A nanobody against a helical surface of a Portibacter RNA-binding protein

The surface that this nanobody covers is largely helical, with nonpolar side chains lying among charged ones and exposed backbone. It belongs to an RNA-binding protein from Portibacter, and the sequence used may be a single domain of it. All structures and binding outcomes described here are computational predictions, and none has been measured in an assay.

Target sequence: MPIKDILSNFIKQNKITPGYYNAKVQQIWEAKMGPSVNKHTRSVILSKDQLYIKVDSAPLKNEFMLSKDKIIALLNKELGSEIIKKIFIN

Starting nanobody: QVQLQESGGGLVQAGGSLRLSCAASGSTSGIFYMGWYRQAPGKQREFVAISFTASTDYAGSVKGRFTISRDNAKNTVYLQMNSLEPEDTAVYYCNVNADFVLYWGQGTQVTVSA

Predicted complex (target, then binder):
């Protein structure tokens, strides 16, 4: 790996890029939640350590409310670190 | 490492009933939801029904005729299909999300004759 690339990666790792984790979470959600869930998901937005999920299905909203800690744990596992601290489902 | 086994498809006359089953085996402790999709010849795969832990949802075209249920001890989802119409003819696929991994069954054929 060139020294330029090593320094660039170090800078990104030590300065949390605001858009990186937001984009990554959206990719994980789309890939992992399946067609039915994605059809009803209006938005997935990560701001700092708070995840905001908007859904248009009352059964799905209720299911996510019951599963908040599991969703946080599984998403953080896919992200590779403890980024998400809170989840809000609207 | 979840395996899905569908059963219960077949040929039935319009107005009749069928019950589909899908048994999940393997690493099933993380099942998030189980559900059914279907695909008619020449059409895209479409949602039929889904069972979450505490709630269910249905496609509008099957509400009142189809009922989804789960036996969590057996990790098995059922689709009771009543008042079948020729338009319900399709391959029915079991769909399971376990720990954010999507699993699809091989499908079971349902044919509804006039």
């Amino acid at each position: 790996m060139p020294i330029k690339d090593i320094l660039s990666n170090f800078i990104k790792q030590n300065k949390i890029t605001p858009g990186y984790y937001n984009a990554k979470v959206q990719q994980i959600w789309e890939a992992k939640m399946g067609p039915s869930v994605n059809k009803h998901t209006r938005s997935v937005i990560l701001s700092k350590d708070q995840l905001y999920i908007k859904v248009d299905s009352a059964p799905l909203k209720n299911e996510f409310m019951l599963s908040k800690d599991k969703i946080i744990a599984l998403l953080n596992k896919e992200l590779g670190s403890e980024i998400i601290k809170k989840i809000f489902i609207n | 490492q979840v395996q899905l086994q569908e059963s219960g498809g077949g040929l039935v006359q319009a107005g009749g009933s069928l019950r589909l089953s899908c048994a999940a085996s393997g690493s099933t402790s993380g099942i998030f939801y189980m559900g059914w999709y279907r695909q008619a010849p020449g059409k895209q795969r479409e949602f039929v029904a889904i069972s979450f832990t505490a709630s269910t949802d249905y496609a509008g075209s099957v509400k009142g005729r189809f009922t989804i249920s789960r036996d969590n001890a057996k990790n098995t989802v059922y689709l009771q299909m009543n008042s079948l119409e020729p338009e319900d003819t399709a391959v029915y696929y079991c769909n399971v999300n376990a720990d954010f991994v999507l699993y699809w069954g091989q499908g079971t054929q349902v044919t509804v004759s006039a």

Residues are numbered sequentially along each chain, without an antibody numbering scheme. Each round mutates the baseline, the best design so far, and its mutations are carried forward only if they improve on it.

Engineered into the starting design in round 1, Asp99Leu loosens predicted binding. The binder's Asp99, in CDR3, forms a salt bridge with target Lys70, which leucine cannot do. The variant has no reliable bound structure, suggesting that the charge pair matters.

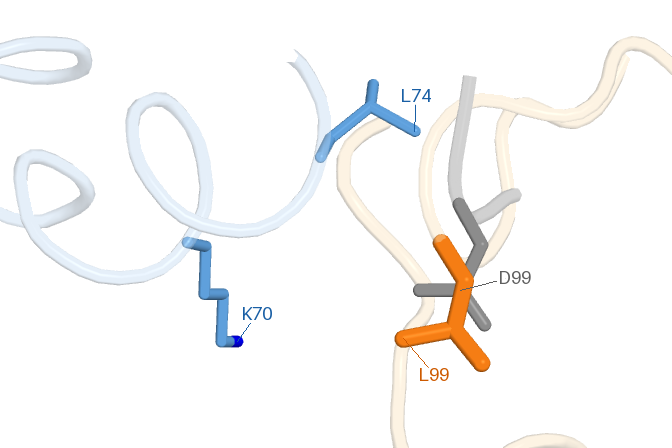
Asp99Leu beside target Lys70 and Leu74, with the old side chain in gray, the new one in orange and target residues in blue. Here and below, any dashes link polar atoms that lie close in one sampled model; the discussion ignores those that don't recur across predictions.

Once Phe100Met and Leu102Asn are introduced in round 2, the modelled interaction strengthens. In CDR3, Phe100 lies against target Met33, Ile71 and Leu74, whereas the flexible methionine reaches Lys32, Met33, Leu74 and Leu75. The binder's residue 102 exchanges contact with target Gly34 for a hydrogen bond to the target's Lys32 backbone. Either change could be responsible, and both enter the baseline.

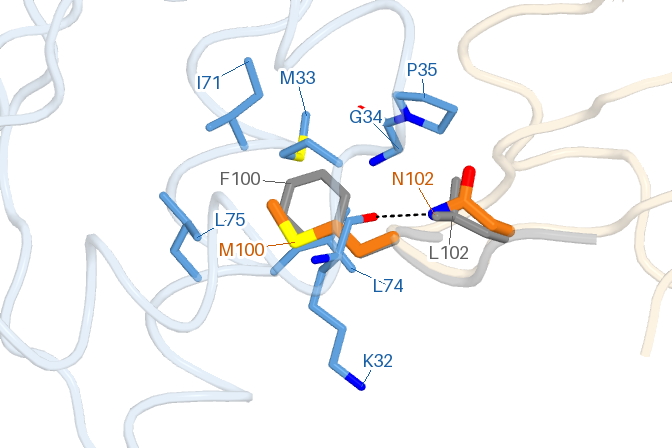
Phe100Met and Leu102Asn with target Lys32, Met33, Gly34, Ile71, Leu74 and Leu75.

Round 3, combining Gly30Glu, Tyr33Phe and Asn97Ser, is a predicted regression. In CDR1, Gly30 only grazes target Lys70, while Tyr33 hydrogen-bonds to the target's Met33 backbone and contacts its Val37. Asn97, in CDR3, bonds to the backbone of target Lys32 and Met33. Phenylalanine lacks the hydroxyl and serine has less reach, but the variant cannot be placed with confidence, and no single mutation can be blamed.

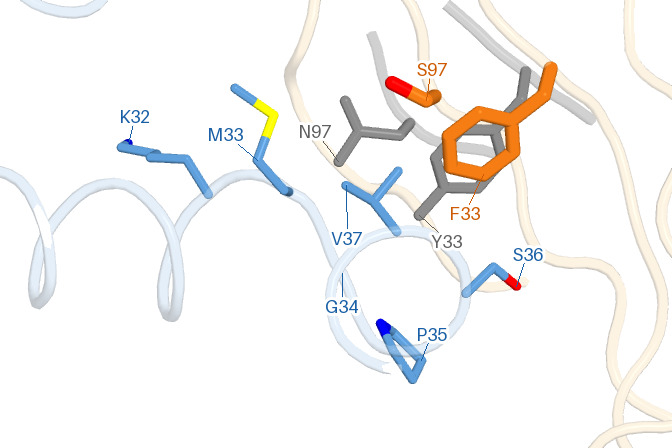
Tyr33Phe and Asn97Ser beside the target stretch from Lys32 to Val37.

The computed outcome for Asn97Glu in round 4 is a large loss. No dependable complex emerges. The asparagine amide can donate hydrogen bonds to the backbone carbonyls of target Lys32 and Met33, whereas glutamate would probably confront those oxygens with a negative charge.

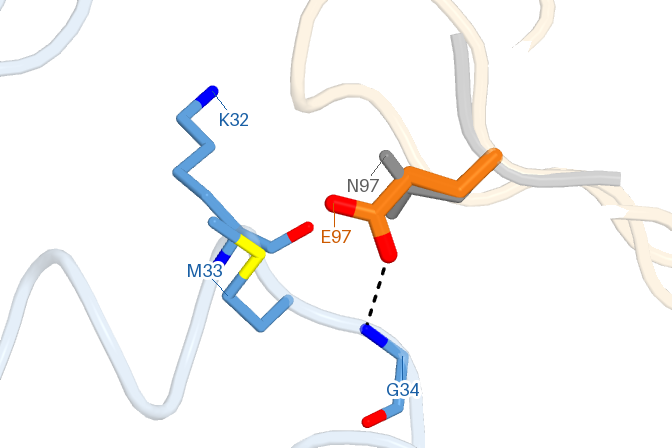
Asn97Glu with target Lys32, Met33 and Gly34.

In round 5, there is reason to expect that Phe32Trp, Asp99Tyr and Met100Trp make binding weaker. The binder's Phe32, in CDR1, rests on target Met33, and its Met100 fits against the same residue. Larger rings may crowd this patch, while tyrosine forfeits the salt bridge to target Lys70. The uncertain structure leaves these causes unresolved.

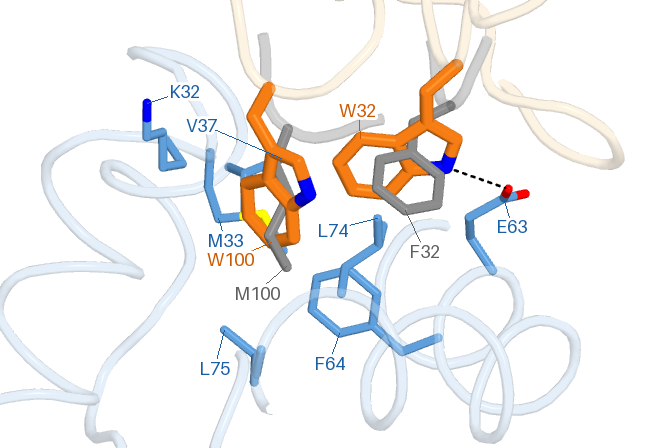
Met100Trp and Phe32Trp near target Lys32, Met33, Phe64, Leu74 and Leu75.

Placed in the baseline in round 6, Tyr33Arg loosens predicted binding sharply. The contacts of the binder's tyrosine with target Met33 and Val37 give way to an unsettled binding mode. A long, charged side chain is plausibly hard to accommodate beside the nonpolar valine.

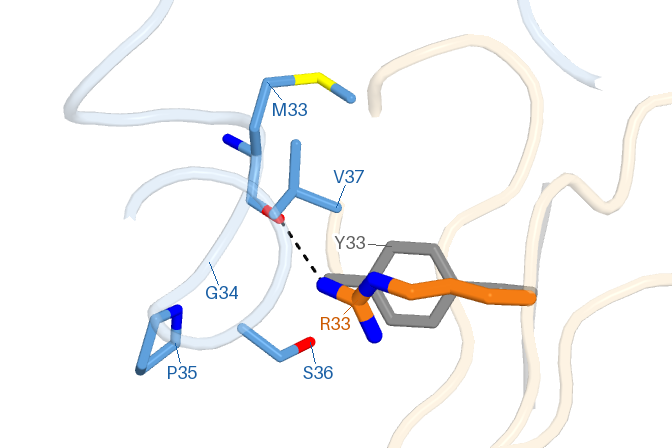
Tyr33Arg beside the target stretch from Met33 to Val37.

With Gly30Ala and Phe32Ser in round 7, the modelled interaction weakens greatly. Serine cannot replace the binder's phenyl ring on target Met33, and alanine may restrict CDR1 where it passes target Lys70. Lost nonpolar packing is a reasonable explanation, although it is not tested separately and no trustworthy structure results.

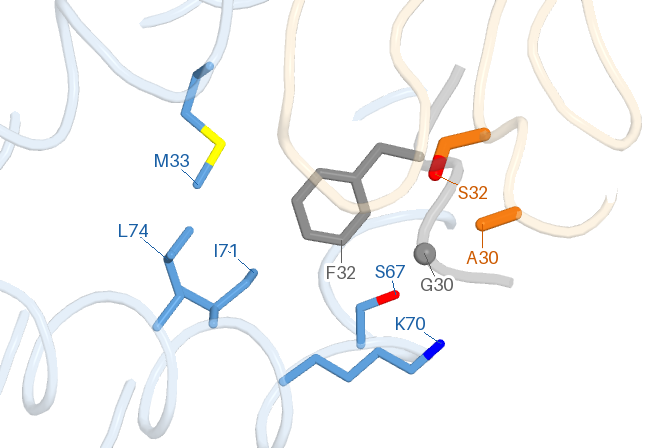
Phe32Ser and Gly30Ala near target Met33, Ser67, Lys70, Ile71 and Leu74.

Round 8, Asp57Asn, falls short of the baseline in the prediction. This CDR2 aspartate makes only marginal contact with target His40, yet neutralizing it leaves the binder's placement in doubt. So light a contact does not explain the result.

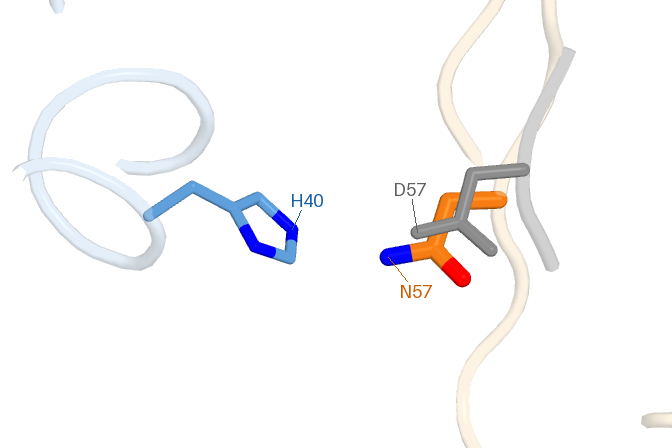
Asp57Asn with target His40.

For Thr53His, Met100Glu and Asn102Ile in round 9, the predicted outcome is a heavy loss. Thr53, in CDR2, hydrogen-bonds to target Glu63 through both backbone and side chain, an arrangement that histidine may disturb. Glutamate brings charge to the patch around target Leu74 and Leu75, and isoleucine has no amide to offer the target's Lys32 backbone. Any of these could account for the lack of a credible complex.

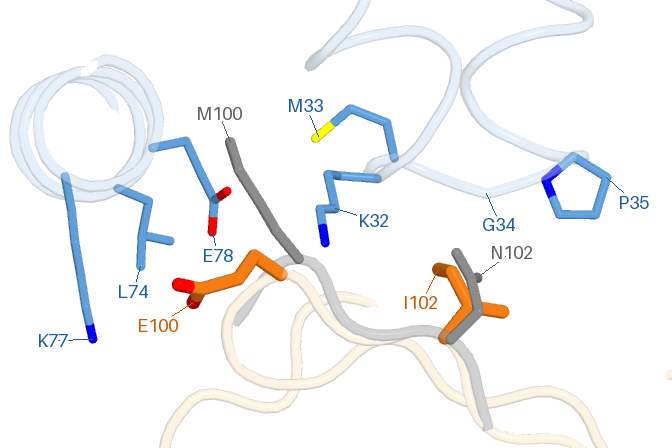
Met100Glu and Asn102Ile, overlaid on the earlier design's pose, near target Lys32, Met33, Gly34 and Leu74.

In round 10, Ile50Val is expected to make binding stronger. Isoleucine at this CDR2 position scarcely meets target Ser36, but the smaller valine packs against it. The binder's Phe47 gains contact with target Lys39, and its Ala54 backbone and Asp57 gain hydrogen bonds to target Glu63 and His40, respectively, although its Asn102 loses the bond to target Lys32. Removing one methyl group apparently lets the surfaces settle together, and Val50 joins the baseline.

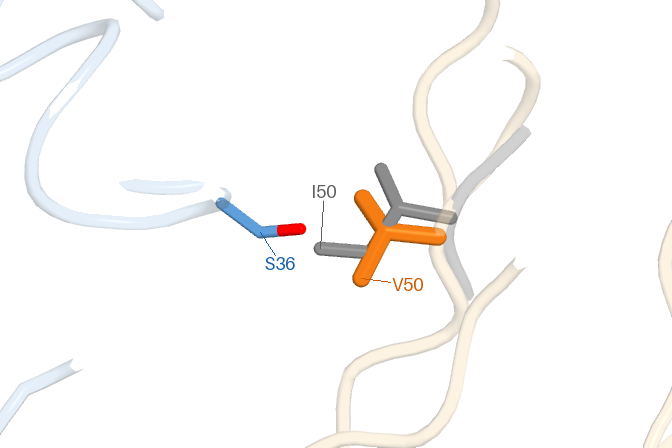
Ile50Val with target Ser36.

Engineered into this baseline in round 11, Gly30Arg and Phe52Gly loosen predicted binding markedly. Phe52, in CDR2, covers target Leu60 and Glu63, and glycine removes that packing. Arginine adds a long, positive side chain near target Lys70. With no convincing arrangement of the two chains, their separate effects are unknown.

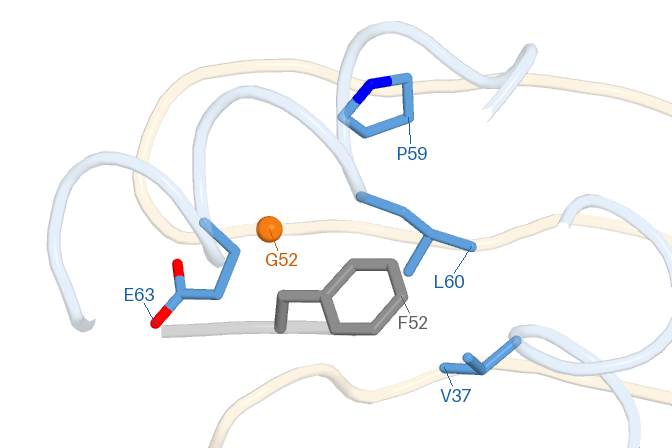
Phe52Gly with target Val37, Pro59, Leu60 and Glu63.

Once Asn97Asp is introduced in round 12, the computed interaction weakens substantially. Aspartate touches target Met33 and bonds to the target's Gly34 backbone, but the bonds to the target's Lys32 and Met33 backbone disappear. The binder's Tyr33 also loses its bond to target Met33, and new contacts of binder Tyr33 and Asn102 with target Gly34 do not compensate. Since aspartate matches asparagine in size, this result and round 4 point to a need for a neutral hydrogen-bond donor.

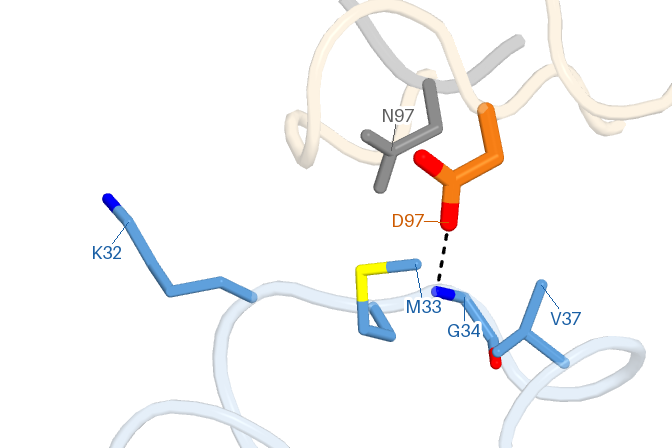
Asn97Asp with target Lys32, Met33, Gly34 and Val37.

Round 13, combining Gly30Arg, Phe52Gly and Thr56Gly, is a predicted improvement. The binder's Arg30 forms a salt bridge with target Glu63 and a hydrogen bond to target Ser67. Its Phe32 shifts from target Glu63 and Phe64 toward Ser67, Lys70 and Leu74, while its Ala54 loses the bond to target Glu63. The two CDR2 glycines only brush the target around Pro59.

The sole difference from round 11 is Thr56Gly, which is therefore decisive in this combination, even though the residue's own contact hardly changes. Added flexibility in CDR2 may permit the rearrangement. All three mutations are retained.

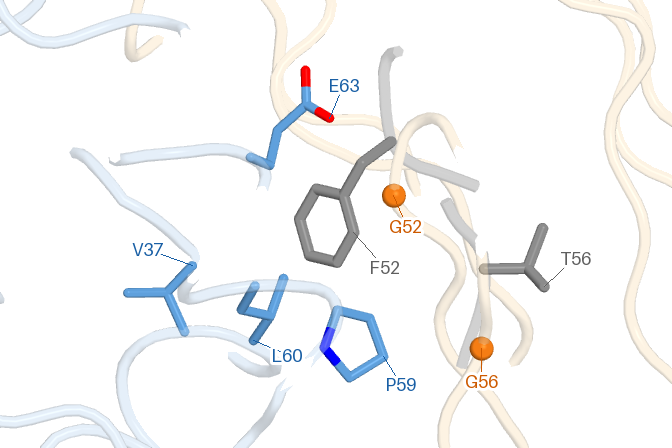
Phe52Gly and Thr56Gly with target Val37, Pro59, Leu60 and Glu63.

The modelled outcome for Gly52Arg in round 14 is a large loss. The binder's glycine sits lightly against target Pro59 and Glu63, and arginine yields no well-defined complex despite the nearby acid. Phenylalanine was accommodated here earlier, so the obstacle may be the charge, or bulk within the remodelled loop.

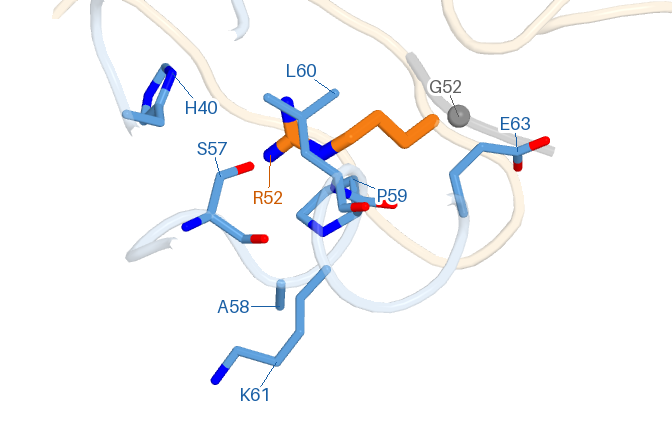
Gly52Arg, overlaid on the earlier design's pose, near target Pro59, Leu60, Lys61 and Glu63.

In round 15, there is reason to expect that Gly52Lys, Thr53Asp and Asn97Arg make binding much weaker. Lysine again puts a long cation at binder position 52, aspartate may repel target Glu63, and arginine is probably too long to reproduce the bonds to the target's Lys32 and Met33 backbone. The predicted geometry is too doubtful to distinguish among them.

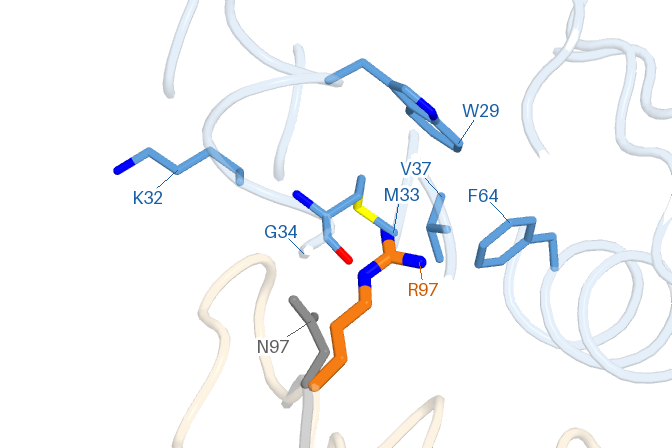
Asn97Arg, overlaid on the earlier design's pose, near target Trp29, Lys32, Met33 and Gly34.

Introduced in round 16, Val101Thr leaves predicted binding about the same. Both of these similarly shaped side chains make only glancing contact from CDR3 with target Lys32, so the added hydroxyl seems to matter little. The baseline keeps valine.

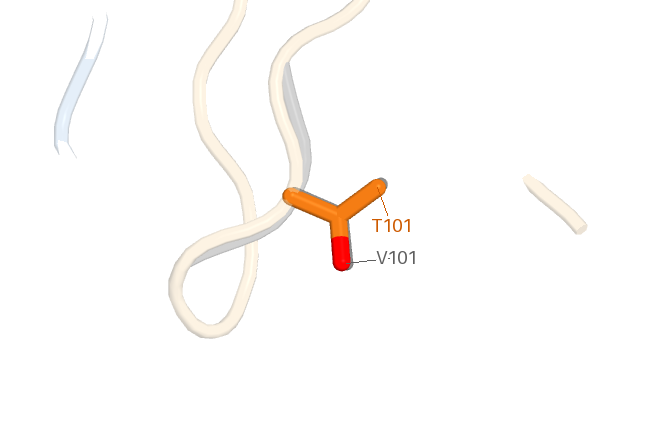
Val101Thr, with no target residue close enough to be drawn.

With Tyr33Ala in round 17, the modelled interaction strengthens. The binder gives up a hydrogen bond to the target's Met33 backbone and packing on its Ser36, Val37 and Leu60, as alanine only skims the last two. In exchange, binder Ser29 bonds to target Lys70, Arg30 packs against target Ser67 and Val50 reaches target Leu60, though binder Phe32 leaves target Lys70.

The tyrosine is thus dispensable in this baseline. A small side chain may let its neighbours fit better, which neither phenylalanine nor arginine would be expected to allow. Ala33 is carried forward.

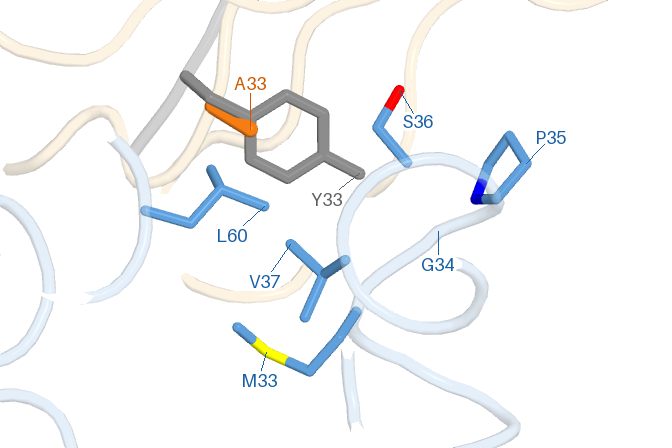
Tyr33Ala with target Met33, Ser36, Val37 and Leu60.

Round 18, combining Gly56Thr, Asp99Asn and Asn102Leu, is a severe predicted regression. Threonine near target Pro59 reverses the decisive mutation of round 13, asparagine cannot form the salt bridge to target Lys70, and leucine replaces the amide beside target Gly34. The variant has no secure placement. The first two mutations are plausible causes, but neither is isolated here.

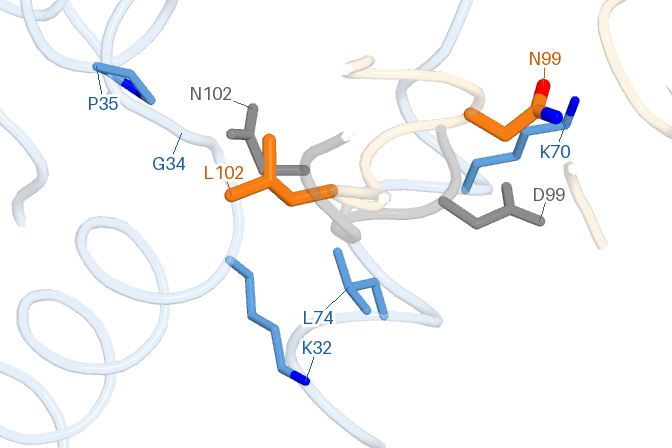
Asn102Leu and Asp99Asn near target Lys32, Gly34, Pro35, Lys70 and Leu74.

The best design overall is that of round 17, carrying Gly30Arg, Tyr33Ala, Ile50Val, Phe52Gly, Thr56Gly, Phe100Met and Leu102Asn. Its interface is modelled with confidence, and it is predicted to bind far better than the starting nanobody.

Final sequence: QVQLQESGGGLVQAGGSLRLSCAASGSTSRIFAMGWYRQAPGKQREFVAVSGTASGDYAGSVKGRFTISRDNAKNTVYLQMNSLEPEDTAVYYCNVNADMVNYWGQGTQVTVSA

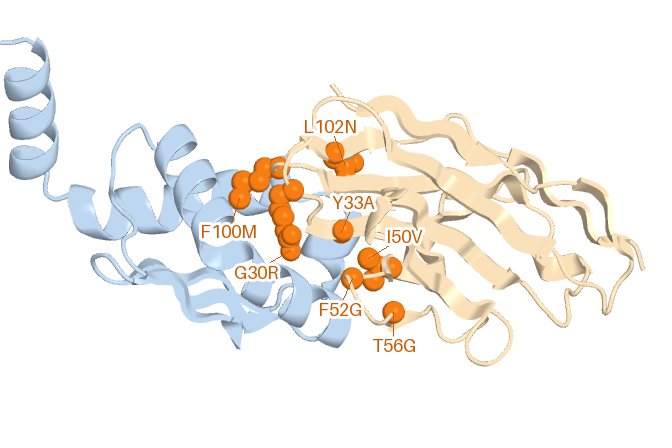
The final complex, with the target in pale blue, the binder in pale orange and side chains that differ from the start as orange spheres.

The predictions favor a binder that covers the target's Met33, Ile71, Leu74 and Leu75 with nonpolar side chains, here Phe32 and Met100, and offers a neutral amide, Asn97, to the target's Lys32 and Met33 backbone. Complementary charges flank this core. Target Lys70 pairs with the binder's Asp99, while target Glu63 pairs with its Arg30 and framework Arg70 and accepts hydrogen bonds from its Thr53. The framework aromatics Tyr37, Phe47 and Trp104 cover target Pro35, Ser36, Lys39 and His40.

Near target Ser36, Val37, Pro59 and Leu60, the predictions favor small binder residues: alanine at 33, valine at 50, and glycines at 52 and 56, adopted together with Arg30. They disfavor acids at binder position 97, arginine at 33 or 52, neutralizing Asp57 or Asp99, and removing Phe52 while Thr56 remains.